The surface that the binder covers on the YcgL domain-containing protein PP_4590 is built largely from loops and helices, and mixes hydrophobic side chains with polar and charged ones. The binder is a 69-residue minibinder with three helices.

Target sequence: MKRICSIYKSPRKNEMYLYVLKADGLERVPEGLLPFFGTPVHAFDLVLTPERKLAREDITKVLENLESQGYHLQMPPLEDEYIEHLPEELLRRNDPV

Starting design: SPLLEAQRFDLALKDIIAAAREVRRREGSVTKSQIYDITERVIEERGGDPILKHNFKILHRIAVEVMRQ

This is the structural model for those sequences.
């Protein structure tokens, strides 16, 4: 199944992207996400299929998120982190914000 | 509908931030762990809503960044 997607770049963080279905635009993006992401800057449109390879994302997860909620947020990689191995308990560390 | 999904995200986020602000007001600070527990509790209070579960890390990350401002 083909999906025409619009990809937006975050002005706040390098390597943070927002995928939406072109037909929906930004209509399904939660308003509370936008201050975090910044004003979305349209970068390009892309046809997504299950066979497409993405540089840093799993195409299956992207398509699932687009179908279920109408957007997919690609987060930047974390710096100085062993993040792909990070257990849930490190997210719970008692660090003041 | 799609609007209902985004609205549920926004309402949950509002509740998470409000609870985190209350912890900071009472205790002088709030931690990432406390915001994590708040996020879990808010989702549980909403019946484990699948949209909220799928966005757990995003909700938590946004709330942490809001509390840092």
């Amino acid at each position: 199944m083909k999906r025409i997607c619009s990809i937006y770049k975050s002005p706040r963080k390098n390597e943070m992207y927002l995928y939406v279905l072109k037909a929906d635009g930004l209509e399904r993006v939660p308003e509370g996400l936008l201050p975090f992401f910044g004003t979305p800057v349209h970068a390009f449109d892309l046809v997504l299929t299950p066979e497409r390879k993405l540089a840093r994302e799993d195409i299956t997860k992207v398509l699932e998120n687009l179908e279920s909620q109408g957007y997919h947020l690609q987060m930047p990689p974390l710096e100085d982190e062993y993040i792909e191995h990070l257990p849930e308990e490190l997210l719970r560390r008692n660090d003041p914000v | 509908s799609p609007l209902l999904e985004a609205q549920r995200f926004d309402l949950a986020l509002k509740d998470i931030i409000a609870a985190a602000r209350e912890v900071r007001r009472r205790e002088g600070s709030v931690t990432k762990s406390q915001i994590y527990d708040i996020t879990e509790r808010v989702i549980e209070e909403r019946g484990g809503d699948p949209i909220l579960k799928h966005n757990f890390k995003i909700l938590h990350r946004i709330a942490v960044e809001v509390m840092r401002q």

At the start, the binder's first helix lies against target P30, E31 and G32. Its third helix runs past target Q69, Y71, L73, F36 and K13, while its second helix and the preceding loop meet the target's C-terminal tail.

All structures and binding outcomes here are predictions, with no experimental measurement behind them. Each round changes the reference, meaning the best binder design so far.

## Round 1: R61A

Would the R61A variant bind the target more weakly than the reference, or more strongly?

Result: Much more strongly, according to the prediction. In the third helix, binder R61 rests against target F36 but brings its positive charge close to target K13. Alanine keeps the F36 contact without the charge, so relief of repulsion is a likely explanation. R61A is carried forward.

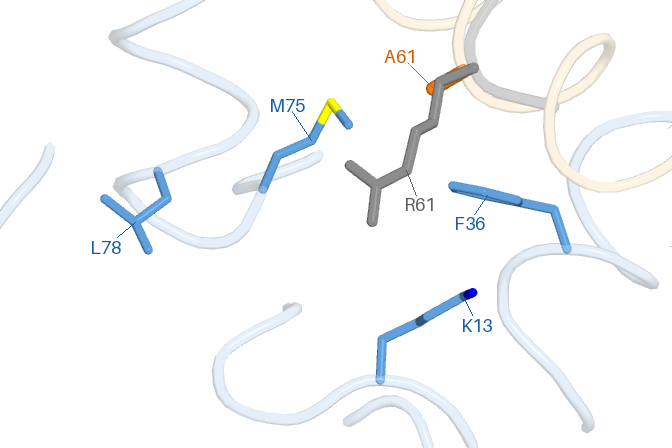
R61A is shown with target K13, F36, M75 and L78, with the old side chain gray, the new one orange and target residues blue. Only one of the repeated predictions is pictured each time, with dashes for its possible hydrogen bonds; the description keeps to bonds found in a majority of the models.

## Round 2: E5P and K57T

Do E5P and K57T together improve recognition of the target?

Result: Yes, predicted recognition improves. Early in the first helix, binder E5 gives up a salt bridge with target R28, and proline lies against target Q69 instead. In the third helix, binder K57 touches target I83 and pairs with target E84, whereas threonine has no lasting partner. The design gains despite losing salt bridges, though neither change can be credited alone. Both enter the reference.

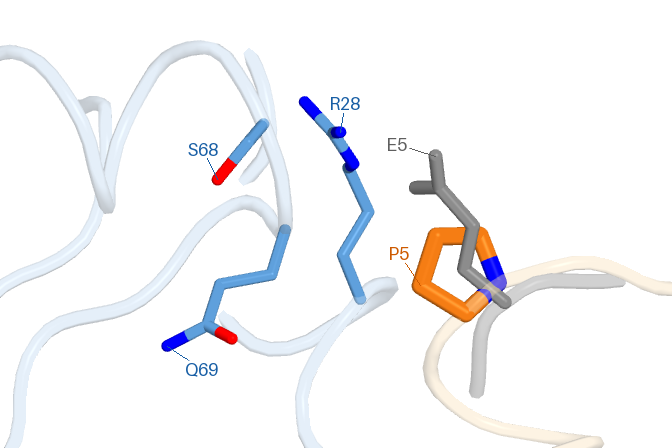
E5P is shown with target R28, S68 and Q69.

## Round 3: S33R and H60Y

What is the likely effect of S33R with H60Y?

Result: No real change is predicted. In the second helix, binder S33 hydrogen-bonds to the backbone of target R92 and R93, while arginine leans on target L91 instead. In the third helix, binder position 60 moves from target L91 to L90. Elsewhere, a salt bridge forms between binder K32 and target E81 as one between binder D37 and target R92 breaks. These trades may cancel, and neither change is kept.

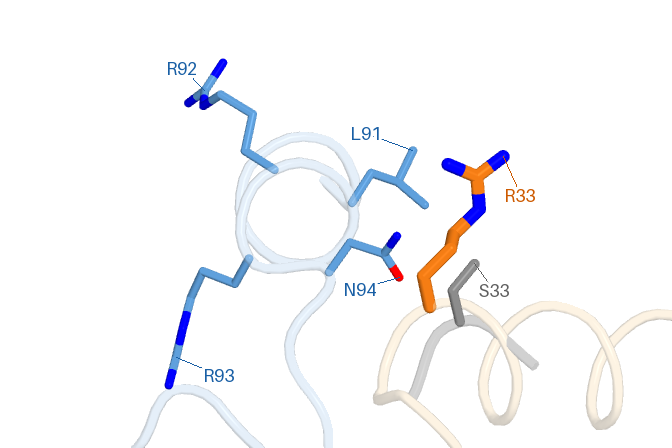
S33R is shown with target L91, R92, R93 and N94.

## Round 4: S33M and H60K

Can you tell whether binding gets worse or better with S33M and H60K?

Result: Most likely neither, as modelled. Methionine at binder position 33 retains the backbone hydrogen bond to target R93, a bond that needs no particular side chain. Lysine at 60 loses the histidine's contact with target L91, which suggests that this contact contributes little. The reference stands.

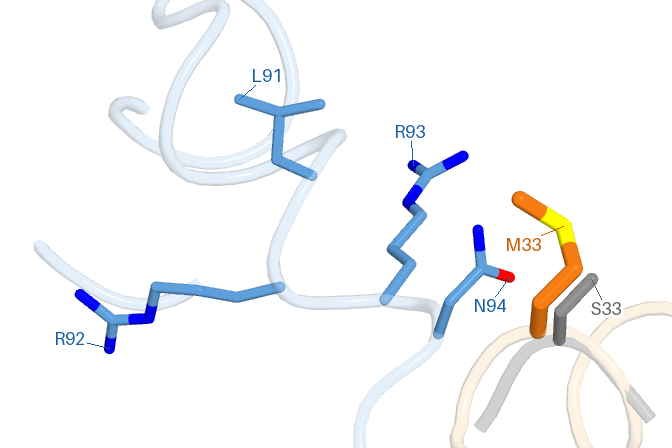
S33M is shown beside target L91 through N94.

## Round 5: T31L and I51N

If the variant with T31L and I51N were made, would it lose grip on the target?

Result: Yes, its grip is expected to loosen greatly. In the reference, binder loop residue T31 nestles against target N94 and D95, and binder I51, in the third helix, meets target S68. The changes put a larger hydrophobic group at the first site and a polar one at the second. The variant cannot be placed reliably on the target, so contacts cannot show which change does the harm. Both are discarded.

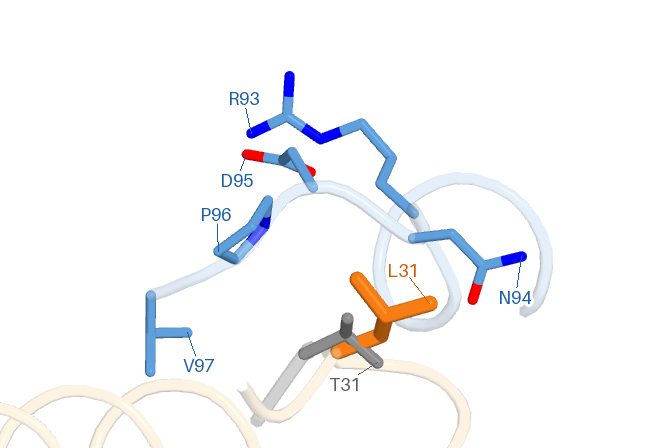
T31L is shown with target R93 through V97, with the variant laid onto the earlier design's pose.

## Round 6: A61G and R68G

Relative to the reference, is the variant with A61G and R68G a tighter or a looser binder?

Result: Neither; its predicted affinity is about the same. Binder A61 and R68, both in the third helix, rest on target F36 and V97 respectively, and the glycines only graze those partners. Binder F56 picks up a contact with target L91. Glycine usually destabilizes a helix, but no net cost shows here. Neither change is adopted.

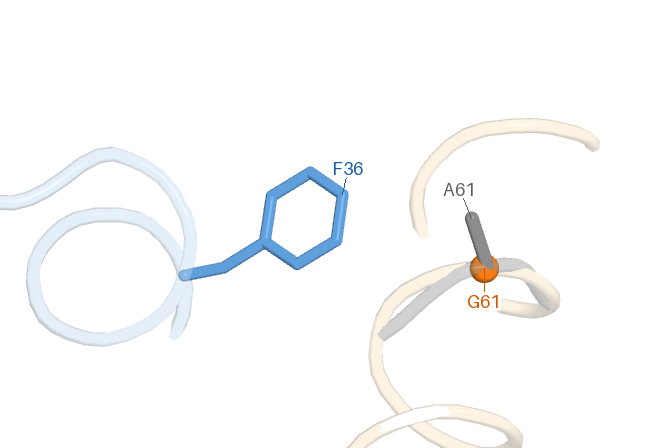
A61G is shown with target F36.

## Round 7: Y36F and E65K

Would the variant with Y36F and E65K bind more weakly than the reference, or more strongly?

Result: Probably neither; the two are computed to be roughly equal. Binder Y36, in the second helix, touches target E88, L91 and R92, and phenylalanine holds none of them steadily. Binder E65, in the third helix, forms salt bridges with target R12 and K13. Lysine puts a like charge near R12 but still lies on target F36. The contacts do not explain why these losses are tolerated. The reference is unchanged.

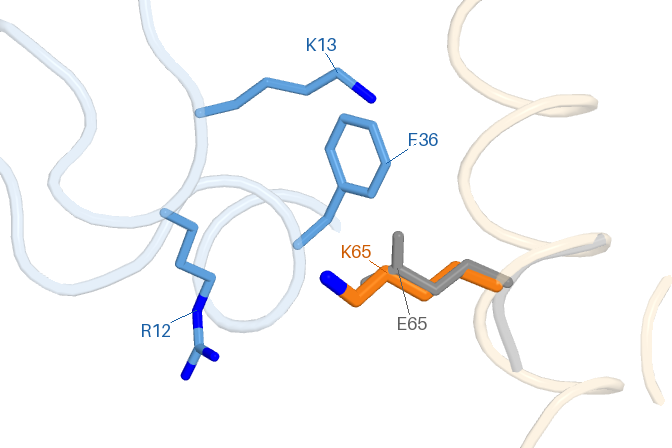
E65K is shown with target R12, K13 and F36.

## Round 8: I51T

Does I51T confer improved recognition of the target?

Result: No; modelled recognition is essentially unaffected. Binder I51 sits against target S68, while the smaller threonine just brushes target Q69. Isoleucine thus seems dispensable here, although that does not settle what asparagine does in round 5. I51 stays.

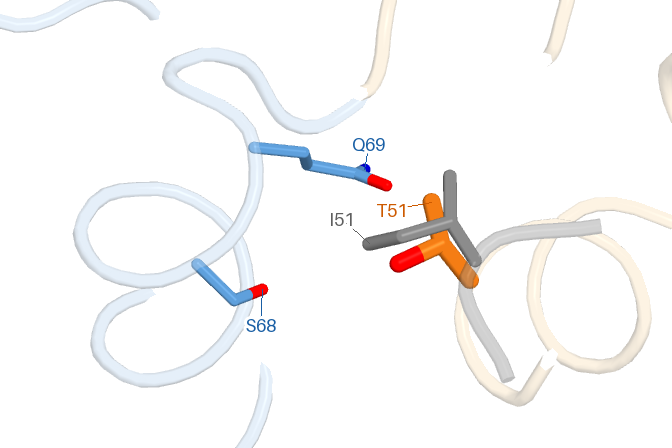
I51T is shown with target S68 and Q69.

## Round 9: D10G

What is the likely effect of D10G?

Result: A predicted loss in binding. From the first helix, binder D10 fits against target P30 and E31 and hydrogen-bonds to the backbone of E31 and G32. Glycine sustains none of these contacts. Their loss, perhaps along with a more flexible helix, probably accounts for the decline. D10 stays.

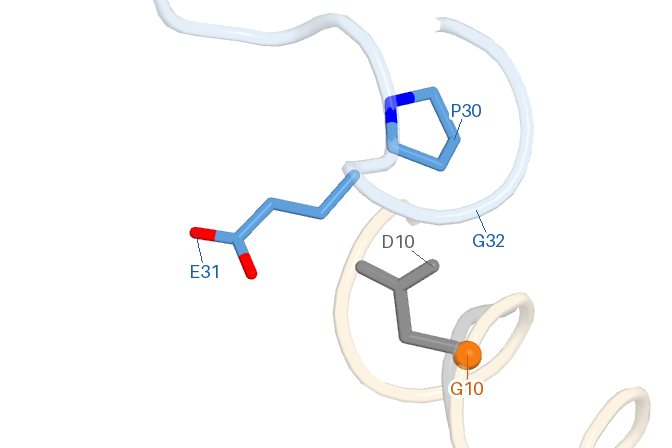
D10G is shown with target P30, E31 and G32.

## Round 10: D10N

Can you tell whether binding gets worse or better with D10N?

Result: Most likely neither, by the prediction. Asparagine is close to aspartate in shape, and it keeps both the contact with target P30 and the hydrogen bonds to the backbone of target E31 and G32. It also removes the like charge near E31, with no evident benefit. Together with round 9, this suggests that shape and hydrogen bonding matter more here than charge. The reference keeps D10.

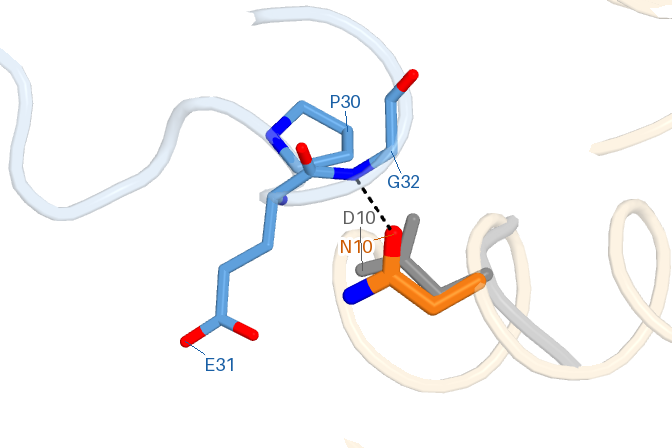
D10N is shown with target P30, E31 and G32.

## Round 11: E65Y

If the E65Y variant were made, would it lose grip on the target?

Result: No, its grip is expected to stay about the same. The salt bridges to target R12 and K13 disappear, but tyrosine lies against target P35 and F36 and hydrogen-bonds to the P35 backbone. These contacts may compensate, though round 7 suggests that there is little to compensate for. E65 is retained.

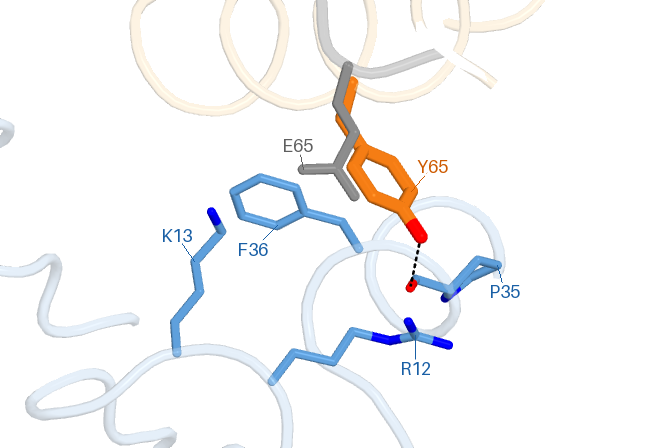
E65Y is shown with target R12, K13, P35 and F36.

## Round 12: H54N

Relative to the reference, is the H54N variant a tighter or a looser binder?

Result: Tighter, as predicted by the computation. Binder H54, in the third helix, touches and hydrogen-bonds to target N65. Asparagine, whose compact amide both donates and accepts hydrogen bonds, engages target K61, N65 and Q69. The binder shifts, and its V30 and T31 lose contacts with the target's tail. The wider polar network plausibly outweighs those losses. H54N joins the reference.

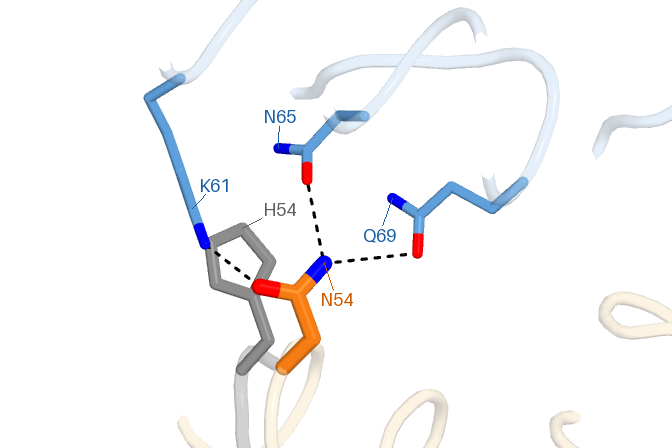
H54N is shown with target K61, N65 and Q69.

## Round 13: A61S

Would the A61S variant bind more weakly than the reference, or more strongly?

Result: Probably neither; predicted binding is roughly equal. In the current reference, binder A61 touches target F36 and Y82. With serine the binder moves, and only the F36 contact remains at this position. A small, uncharged polar group seems acceptable, but A61 stays.

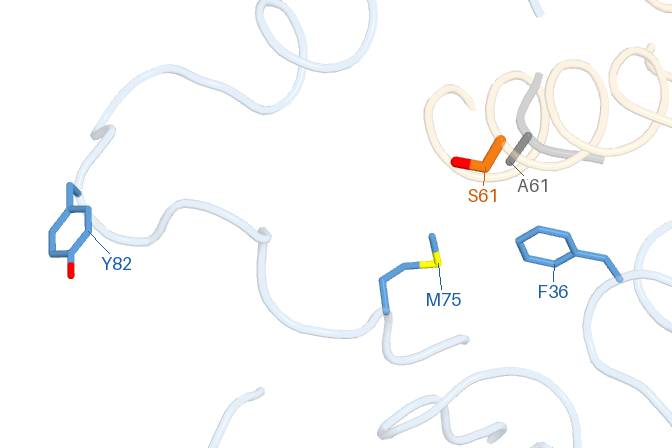
A61S is shown with target F36, M75 and Y82.

## Round 14: A61L

Does A61L improve recognition of the target?

Result: No; computed recognition is much the same. Leucine meets target F36 but not Y82. As the binder resettles, its I58 gains contacts with target L33 and F36, and its V30 regains a backbone hydrogen bond with target V97. The extra hydrophobic bulk appears to fit without helping, and it is not carried forward.

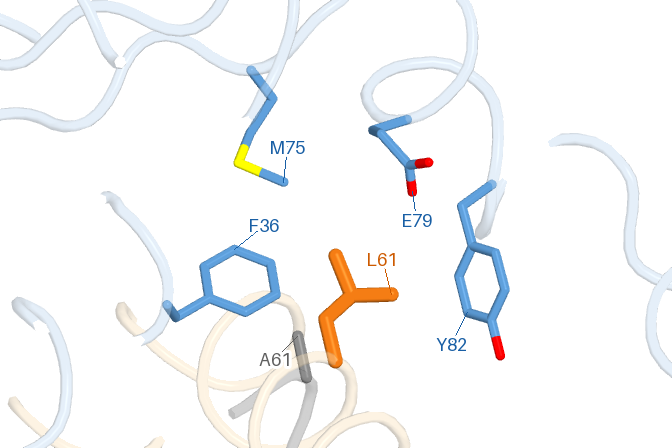
A61L is shown with target F36, M75, E79 and Y82.

## Round 15: A6R

What is the likely effect of A6R?

Result: Likely no real change in modelled binding. Binder A6, in the first helix, touches only target P30. Arginine stretches along target R28, V29 and P30 and hydrogen-bonds to the backbone of target E27, while a shift in pose restores contacts with the tail. The cost of ordering a long, flexible side chain may offset these additions. A6 remains.

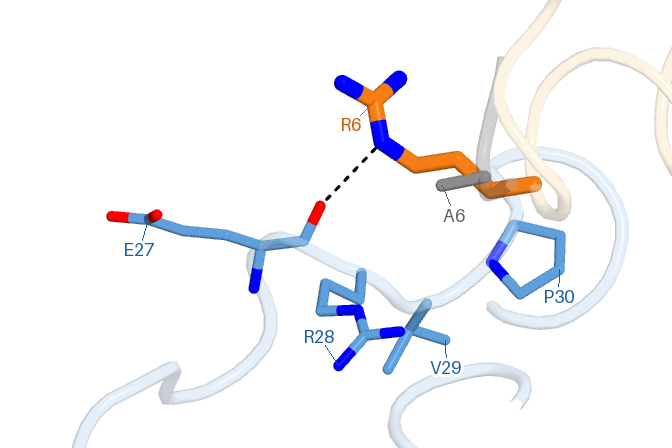
A6R is shown with target E27, R28, V29 and P30.

## Round 16: A61N

Can you tell whether binding gets worse or better with A61N?

Result: Neither is expected. Asparagine keeps the contact with target F36 and loses target Y82, and in the shifted pose binder V30 and T31 hydrogen-bond to target V97 and N94 respectively. The tolerance of varied neutral residues supports the inference that round 1 gains from removing arginine, more than from anything special to alanine. The reference stands.

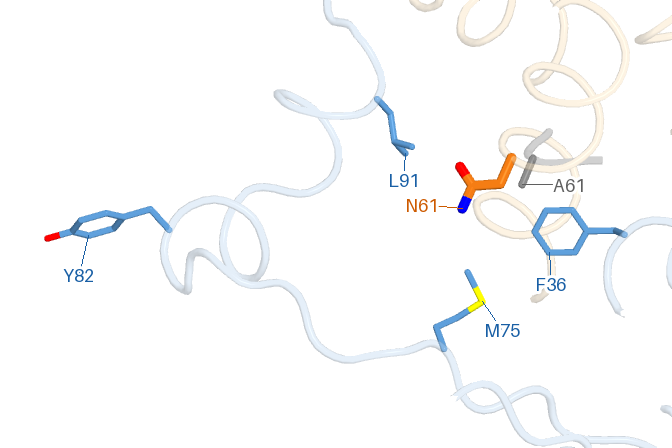
A61N is shown with target F36, M75, Y82 and L91.

## Round 17: Q69F

If the binder's last residue were changed by Q69F, would the design lose grip on the target?

Result: No, its predicted grip stays about the same. Binder Q69 only skims target R12, and phenylalanine finds no stable partner, although the pose shifts and binder V30 and T31 return to the target's tail. The position is probably too peripheral for an aromatic ring to help. The change is not kept.

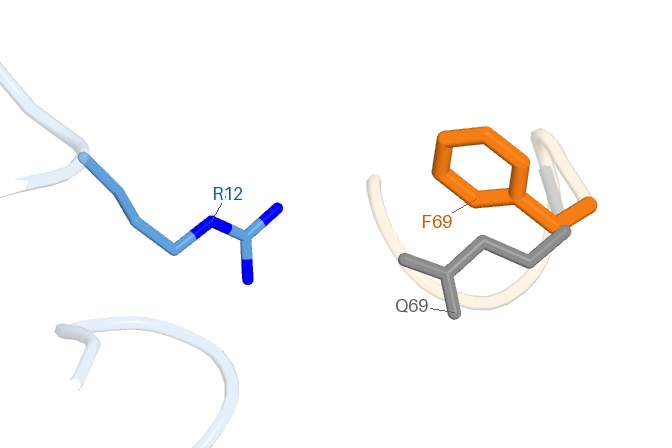
Q69F is shown with target R12.

## What this target wants

The best design overall comes from round 12. It carries E5P, H54N, K57T and R61A, has a confidently modelled interface, and is predicted to bind far better than the start.

Final design: SPLLPAQRFDLALKDIIAAAREVRRREGSVTKSQIYDITERVIEERGGDPILKNNFTILHAIAVEVMRQ

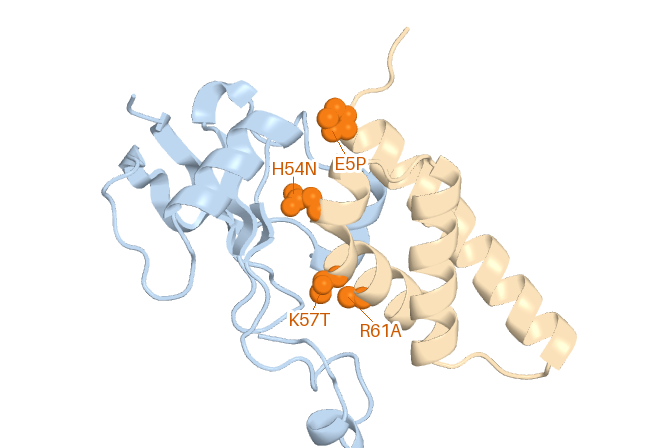
The whole final complex is shown with the target pale blue, the binder pale orange and the side chains that differ from the start as orange spheres.

The predictions favor an interface carried by the binder's first and third helices. On the first, position 10 needs a side chain such as aspartate or asparagine that hydrogen-bonds to the backbone of target E31 and G32. Around it, binder A6, F9 and L13 cover target P30 and G32. Proline at 5 and threonine at 57 are supported only as a pair.

On the third helix, the predictions favor asparagine over histidine at 54, facing target K61, N65 and Q69, and an uncharged residue at 61, where alanine is enough against target F36. Binder N55 hydrogen-bonds to target Q69 and Y71, and the hydrophobic binder residues I58 and I62 cover target L73, L33 and F36, though no round tests these positions. Binder position 65 accepts varied side chains, all of which touch F36, and contacts with the target's tail often come and go with little predicted effect.

The predictions argue against arginine at binder position 61, glycine at 10, and the combination of T31L and I51N.